User: The toxin CcdB from Enterobacterales ends in a phenylalanine, which forms part of the site for a 79-residue minibinder.

The target sequence is: MQYFIYRNTNKNSEYPFLIDAQSEIIGELASRIVIPLYPVNLFKKNQVKRLNPVITVEGEEYLVMTHEMASVRESLLGDQVMDAHVYRQRIKDSIDFIFDGF

The starting binder is: MKELREAFLKEGLKALKPTLKMLLEEGMEEDSVLQVVPTFVFLKMAKEMVKKGAKDPRAFIPTPEEREEMKERAREALN

Predicted structure:
């Protein structure tokens, strides 16, 4: 479901959670467009907050890795962890940043 | 469609160049910065094809090989 956060079922992934960013307009398919989340505490590189905003999941801070948006099989979306609609504008701003810059 | 993707890649390389340079100046790792280009192309293709009634967005997802090609083209455009 769009703007819900799921646990990533790939045990070897460095991205523990995935945000479903798929538009309902794309329809019902076996794959979902997702944005991976990366733990802030493990991030050693410089961050541009407009591209990679910070959100809280299960009490910890994560970077929204908007530029690493990808399509995954729905089977990689594990347990539904939370409704992230509270962060919708923040995520939309990061997508708009890719289109417009600044 | 190869032609449409190439058109959006050319658009992206032109439009995104200042953004890519700014992200590099802010200290983002080059590989991460270059990833913006295939993501832009994917988003543009998805939006345009849905407007035209496309039924399967997986046709717009670049393969790993195609992503690396777009990143290399972006690296060349930046020098």
């Amino acid at each position: 479901m769009q703007y819900f956060i799921y646990r990533n079922t790939n045990k070897n992934s460095e991205y523990p959670f995935l945000i479903d960013a798929q538009s309902e307009i794309i329809g019902e398919l076996a794959s979902r467009i997702v944005i991976p989340l990366y733990p802030v505490n493990l991030f050693k590189k410089n961050q541009v907050k407009r591209l990679n905003p910070v959100i809280t999941v299960e009490g910890e801070e994560y970077l929204v890795m908007t530029h690493e948006m990808a399509s995954v099989r729905e089977s990689l979306l594990g347990d539904q962890v939370m409704d992230a609609h509270v962060y919708r504008q923040r995520i939309k701003d990061s997508i708009d940043f890719i289109f417009d810059g600044f | 469609m190869k032609e449409l993707r190439e058109a959006f890649l050319k658009e992206g390389l032109k439009a995104l160049k200042p953004t890519l340079k700014m992200l590099l100046e802010e200290g983002m790792e080059e590989d991460s910065v270059l990833q913006v280009v295939p993501t832009f192309v994917f988003l543009k293709m998805a939006k345009e094809m849905v407007k035209k009634g496309a039924k399967d967005p997986r046709a717009f997802i670049p393969t790993p090989e195609e992503r690396e090609e777009m990143k290399e083209r972006a690296r060349e455009a930046l020098n």

What evidence is there for comparing its variants?

Model: Every structure and outcome here is a prediction, with no affinity measurement behind it. Each variant is compared with the running best, initially the starting binder.

User: What does binder Leu16 to Trp do in the first helix?

Model: It performs about the same in silico, so the start remains the running best. Leu16 only grazes target Ile98, whereas Trp rests against Phe97, Ile98 and Phe102 and hydrogen-bonds to the Ile98 backbone. Elsewhere, binder Glu29 loses its salt bridge to target Lys45, which may offset the gain.

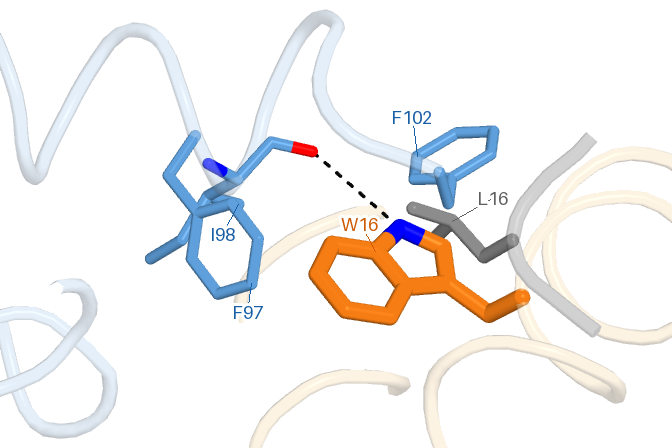
Binder Leu16 (gray) to Trp (orange), with target Phe97, Ile98 and Phe102 in blue. In every panel, a dashed line is a polar contact in that particular model; the description keeps to bonds found in a majority of the models.

User: And Leu23 to Phe, further along that helix?

Model: Predicted binding is essentially unchanged, and Leu stays. It lies against target Val48 and Leu51, while Phe keeps those contacts and also reaches Phe97. This nonpolar patch seems to accept either large hydrophobic side chain.

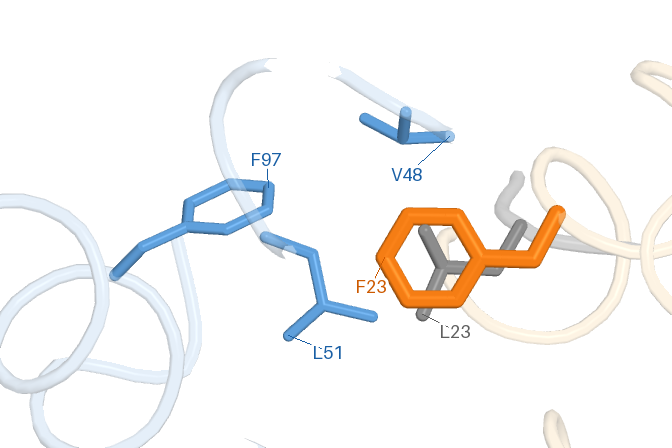
Binder Leu23 to Phe, with target Val48, Leu51 and Phe97.

User: What about Ala15 to Lys, also in the first helix?

Model: This swap is predicted to boost binding and joins the running best. Ala15 has no consistent contact with the target, but Lys hydrogen-bonds to the backbone of target Phe99 and lies against Asp100. Its length and positive charge plausibly suit that acidic neighborhood. Binder Thr19 also gains a hydrogen bond to the backbone of target Phe102, and binder Pro57 a contact with target Ile33.

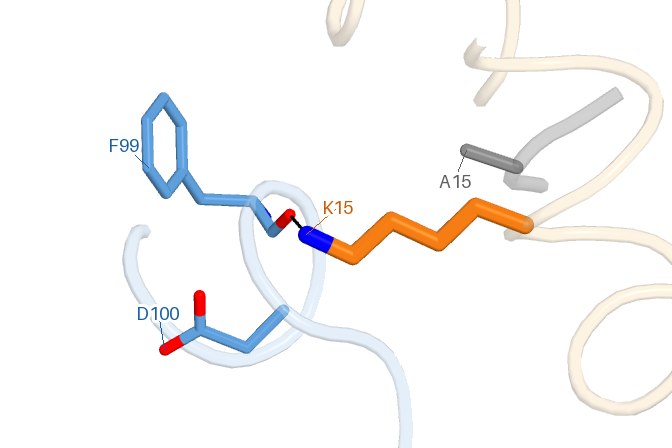
Binder Ala15 to Lys, with target Phe99 and Asp100.

User: How does Lys44 to Trp fare in the second helix?

Model: It underperforms in silico, so Lys stays. Lys44 rests on target Phe99, probably through its hydrocarbon stem, while Trp hardly meets that residue. Binder Lys15 also loses its contacts with target Phe99 and Asp100, and binder Thr19 with target Phe97, suggesting that the bulky ring unsettles the area.

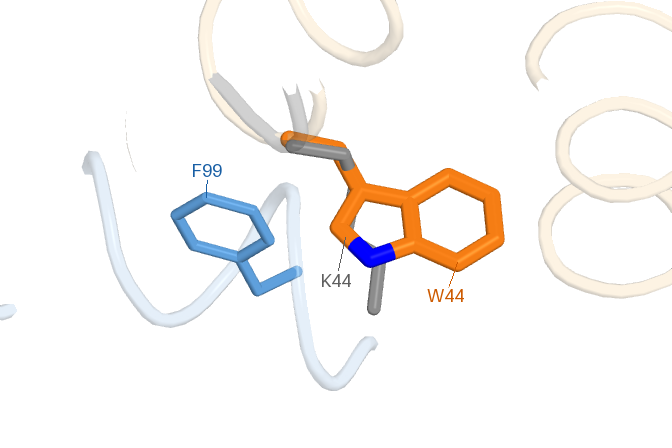
Binder Lys44 to Trp, beside target Phe99.

User: And Phe40 to Tyr in the same helix?

Model: The variant is expected to bind about as well, and Phe is kept. Both rings sit against target Ile98 and Phe99. Binder Lys15 loses its contact with target Asp100, and binder Thr19 its bond to target Phe102, at no evident cost.

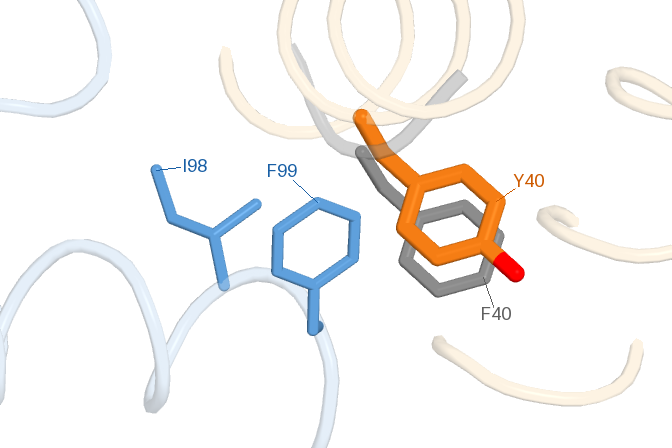
Binder Phe40 to Tyr, with target Ile98 and Phe99.

User: What about Arg58 to Ser, in the loop after the second helix?

Model: It comes out roughly level in silico, leaving Arg in place. Arg58 touches target Leu29, Ser31 and Ile33 and hydrogen-bonds to the Ser31 backbone, whereas Ser only brushes Ser31 and Ser71. A new hydrogen bond from the backbone of binder Gly27 to target Asn46 may compensate, or the Arg contacts may add little in this design.

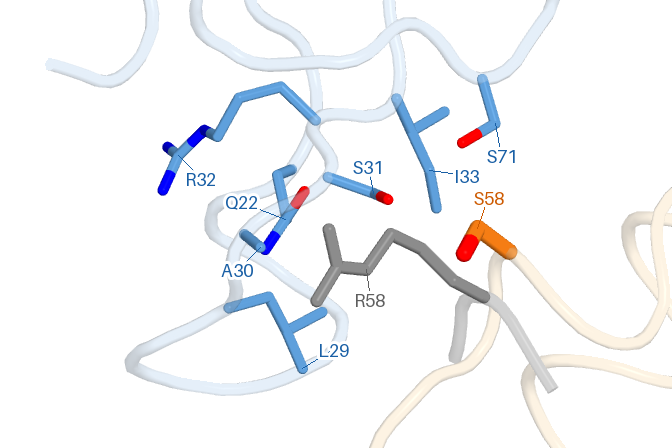
Binder Arg58 to Ser, with target residues including Leu29, Ser31, Ile33 and Ser71.

User: What happens with Leu23 to Ala in the first helix?

Model: It is predicted to diminish binding sharply and is dropped. No reliable bound structure emerges, so there are no new contacts to inspect. Since Leu and Phe both cover target Val48 and Leu51, a methyl group is probably too small for the job.

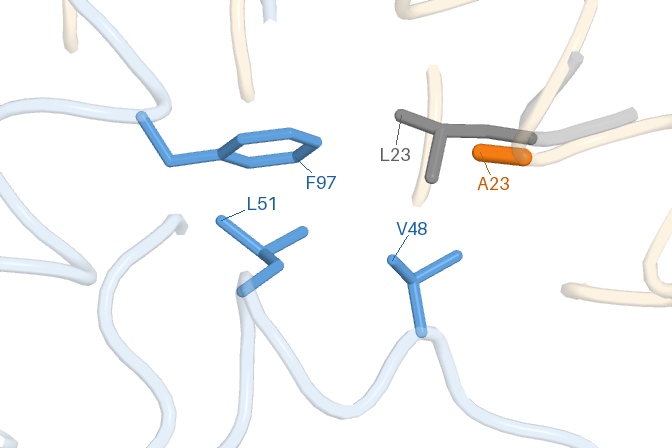
Binder Leu23 to Ala, with target Val48, Leu51 and Phe97.

User: And Met28 to Ile, in the loop between the first two helices?

Model: That variant is expected to be a much weaker binder, so Met stays. Met28 nestles against target Gln47, Val48 and Leu51, but the Ile variant cannot be placed on the target with confidence. Both side chains are hydrophobic, so the spot may need the flexible, unbranched shape of Met.

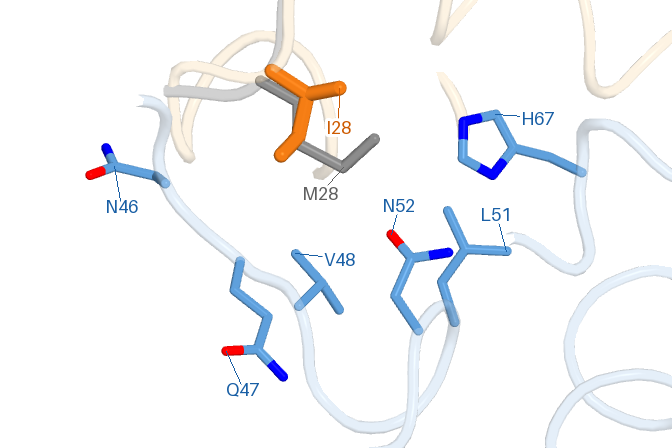
Binder Met28 to Ile, with target residues including Gln47, Val48 and Leu51.

User: How about Thr39 to His in the second helix?

Model: It underperforms badly in silico and is set aside. Thr39 sits against target His67 and hydrogen-bonds to its backbone. With His, the bound arrangement is uncertain. A ring may not fit where a small hydroxyl-bearing side chain approaches the target's main chain so closely.

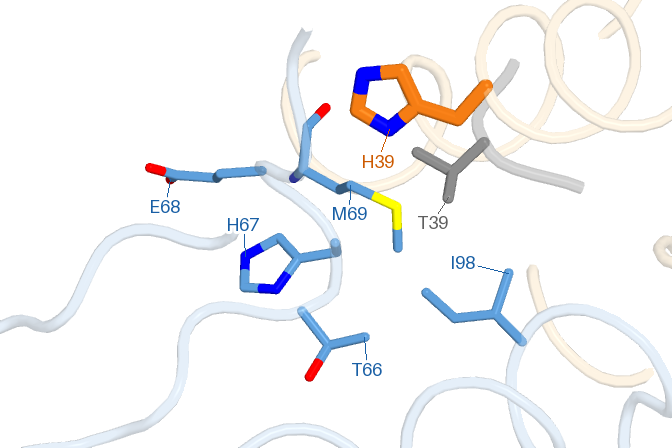
Binder Thr39 to His, with target Thr66, His67, Glu68, Met69 and Ile98.

User: What does Ile61 to Asn do, in the loop after the second helix?

Model: It outperforms the running best in silico and replaces it. Ile61 leans on target Ile33 and Ser71, while Asn hydrogen-bonds to the Ser71 backbone, which may be better served by a polar partner.

Other contacts shift too. Binder Gly27 gains a backbone hydrogen bond to target Asn46, and binder Phe42 trades target Met69 for Ala70. Target His67 picks up binder Met28 but loses its contact with binder Val36 and its hydrogen bond with binder Ser32. The Asn bond may therefore be only part of the explanation.

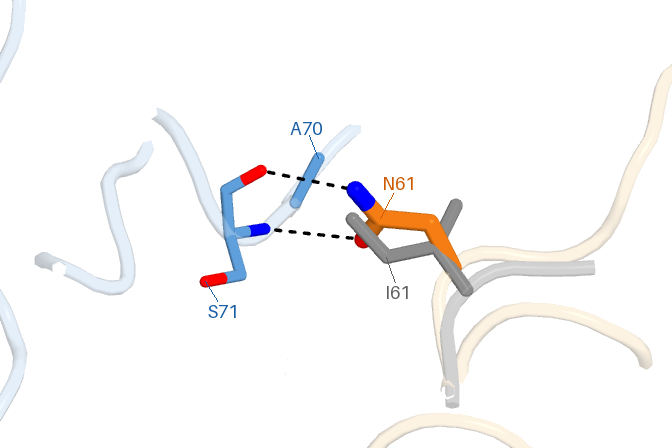
Binder Ile61 to Asn, with the old binder laid onto the new pose beside target Ala70 and Ser71.

User: And Thr39 to Asn in the second helix?

Model: A large drop in binding is predicted, so Thr remains. Asn can form hydrogen bonds, yet it yields no trustworthy complex. Taken with the His variant, this suggests that polarity is not enough: meeting the backbone of target His67 seems to depend on the size and geometry of Thr.

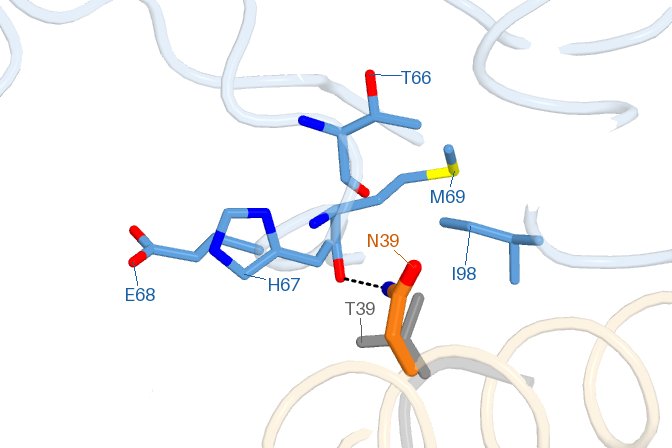
Binder Thr39 to Asn, with target Thr66, His67, Glu68, Met69 and Ile98.

User: What about Pro57 to Thr, in the same loop as Asn61?

Model: This variant is expected to be a far stronger binder and becomes the running best. Pro57 rests against target Ile26, Leu29 and Ser71. Thr instead hydrogen-bonds to target Ser31 through its backbone, and to Ser31 and Ser71 through its side chain. Proline has neither a backbone NH nor a hydroxyl, so Thr likely matches these serines much better. Binder Val36 also gains contact with target Ile98.

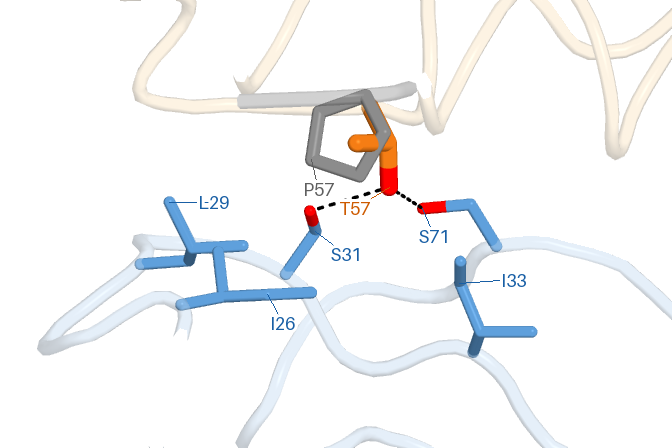
Binder Pro57 to Thr, with target Ile26, Leu29, Ser31, Ile33 and Ser71.

User: How does Val50 to Thr do in the second helix?

Model: It makes little difference to predicted binding, and Val stays. The two side chains have similar shapes and both touch target Ile26, with no apparent benefit from the hydroxyl.

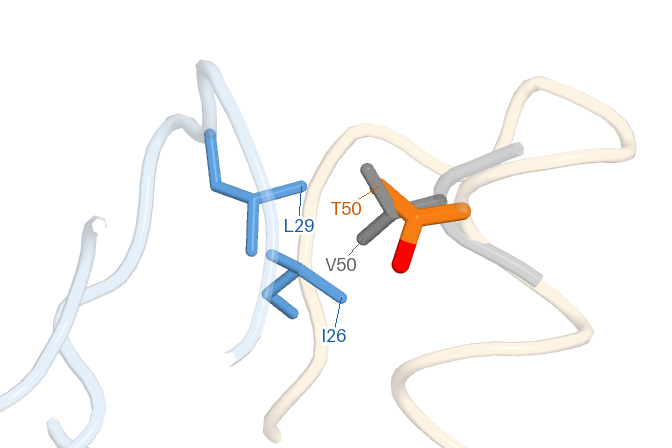
Binder Val50 to Thr, with target Ile26 and Leu29.

User: And Arg58 to Gly, back in the loop?

Model: That swap is predicted to diminish binding greatly and is not kept. In the running best, Arg58 now lies along target Ser31, Ser71, Val72 and Arg73, with its backbone hydrogen-bonded to Ser71. Gly keeps only that bond. Binder Thr57 gains contact with target Ile33, but binder Lys55 loses its backbone bond to target Ala30, and binder Val36 leaves target Ile98.

Ser is tolerated here in the earlier loop, so Arg itself may not be essential. Gly may make the loop too flexible, or the side chain may matter more alongside Thr57 and Asn61.

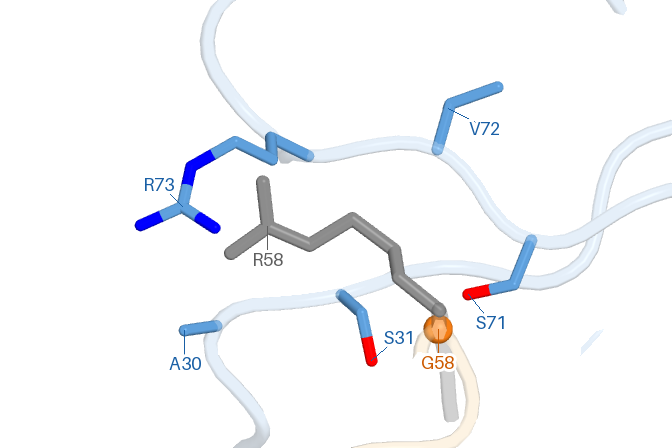
Binder Arg58 to Gly, with target Ala30, Ser31, Ser71, Val72 and Arg73.

User: What does Phe40 to Tyr do on the current running best?

Model: It is again about even in silico, so Phe remains. Either ring covers target Ile98 and Phe99, suggesting that the shared aromatic surface does the work.

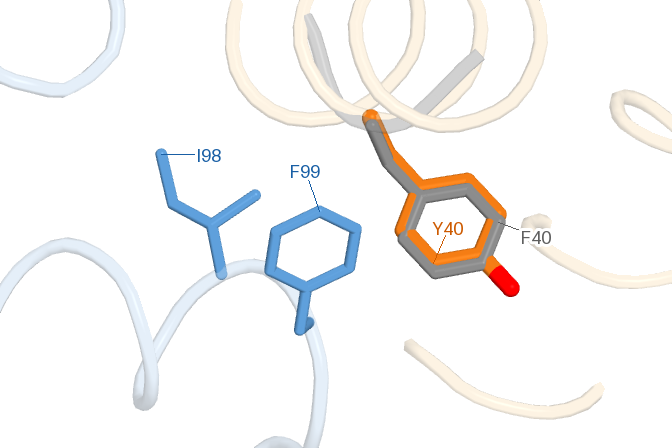
Binder Phe40 to Tyr, beside target Ile98 and Phe99.

User: And nearby Phe42 to Val?

Model: The variant underperforms by a wide margin in silico and is discarded. Phe42 reaches from the second helix to target Ile33, Ala70 and Ser71, while Val makes no lasting contact, presumably because it is too short. Binder Asn61 also stops resting against target Ser71, so the ring may help seat the loop.

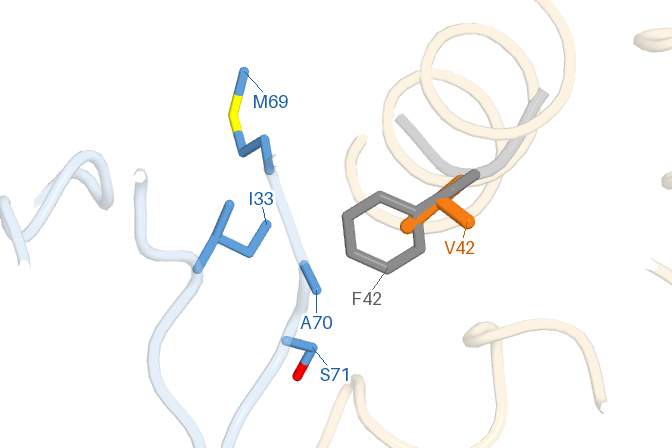
Binder Phe42 to Val, with target Ile33, Met69, Ala70 and Ser71.

User: What about Thr57 to Tyr in the loop?

Model: A much weaker binder is expected, and Thr stays. Tyr keeps the backbone bond to target Ser31 and lies against Ile26 and Leu29, but loses the side-chain bonds to Ser31 and Ser71. Its hydroxyl probably sits too far out to replace that of Thr.

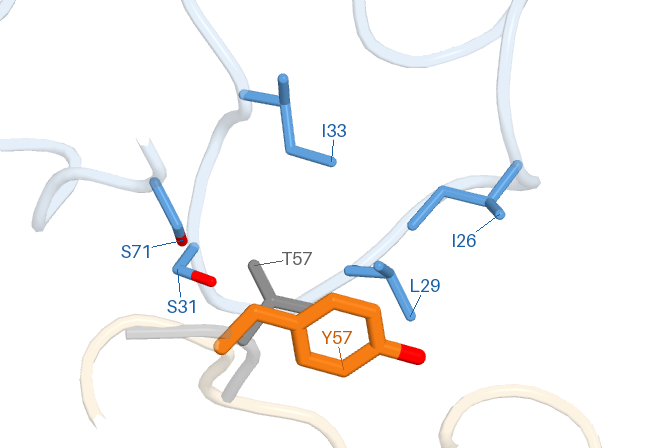
Binder Thr57 to Tyr, with target Ile26, Leu29, Ser31, Ile33 and Ser71.

User: And Thr57 to Ile?

Model: This is also predicted to diminish binding severely, leaving the running best unchanged. Ile branches like Thr, keeps the backbone bond to target Ser31 and touches Ile33 and Ser71, but has no hydroxyl for the serines. Binder Arg58 also loses its backbone bond to target Ser71. Together, Pro, Tyr and Ile point to the value of a hydroxyl close to the main chain.

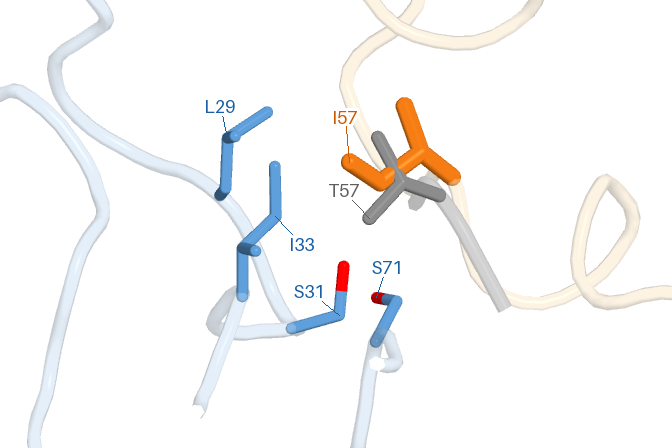
Binder Thr57 to Ile, with target Leu29, Ser31, Ile33 and Ser71.

User: How does Asn61 to Trp fare in that loop?

Model: It underperforms heavily in silico, so Asn is retained. Asn61 touches target Ser71 and hydrogen-bonds to its backbone, whereas Trp merely skims Met69. As the comparison with Ile also suggests, a compact polar side chain seems to fit here better than hydrophobic bulk.

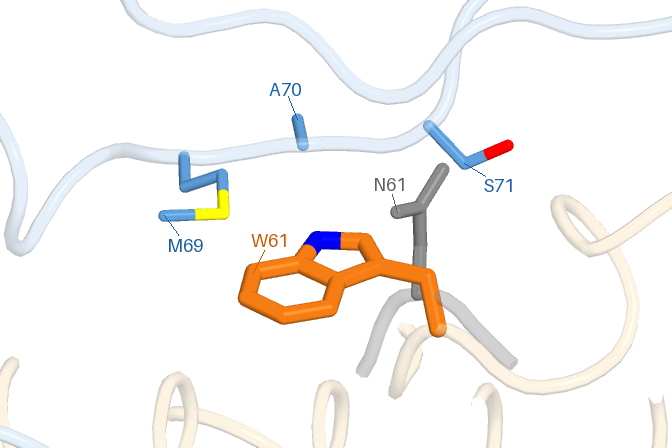
Binder Asn61 to Trp, with target Met69, Ala70 and Ser71.

User: Which design comes out best overall?

Model: The one combining Ala15 to Lys, Ile61 to Asn and Pro57 to Thr, which is expected to be a far stronger binder than the start and has a confidently predicted interface.

Its sequence is: MKELREAFLKEGLKKLKPTLKMLLEEGMEEDSVLQVVPTFVFLKMAKEMVKKGAKDTRAFNPTPEEREEMKERAREALN

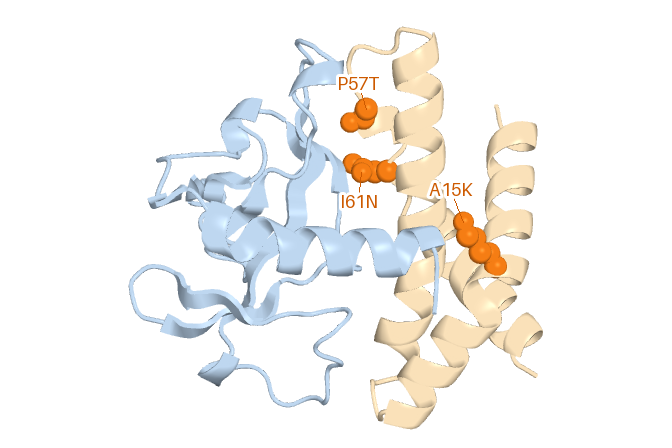
The whole final complex, with the target in pale blue, the binder in pale orange, and binder Lys15, Thr57 and Asn61 as orange spheres.

User: So what does this target want from a binder?

Model: The predictions favor compact polar side chains facing the target's strands: binder Thr57 for target Ser31 and Ser71, and binder Asn61 for the Ser71 backbone. They also favor binder Thr39 against the backbone of target His67, and a long, positive Lys15 reaching target Phe99 and Asp100.

Around these, they favor hydrophobic groups with enough reach. Binder position 23 takes Leu or Phe and, with flexible Met28, covers target Val48 and Leu51. Binder position 40 takes Phe or Tyr against target Ile98 and Phe99, while binder Phe42 spans target Ile33, Ala70 and Ser71.

On the binder, the predictions argue against shrinking Leu23 or Phe42, putting Ile at 28 or Gly at 58, replacing Thr39 or Thr57 with larger residues, and placing Trp at 44 or 61. Extra hydrophobic bulk brings no predicted gain in these variants, while each swap that does adds a hydrogen bond to the target's backbone.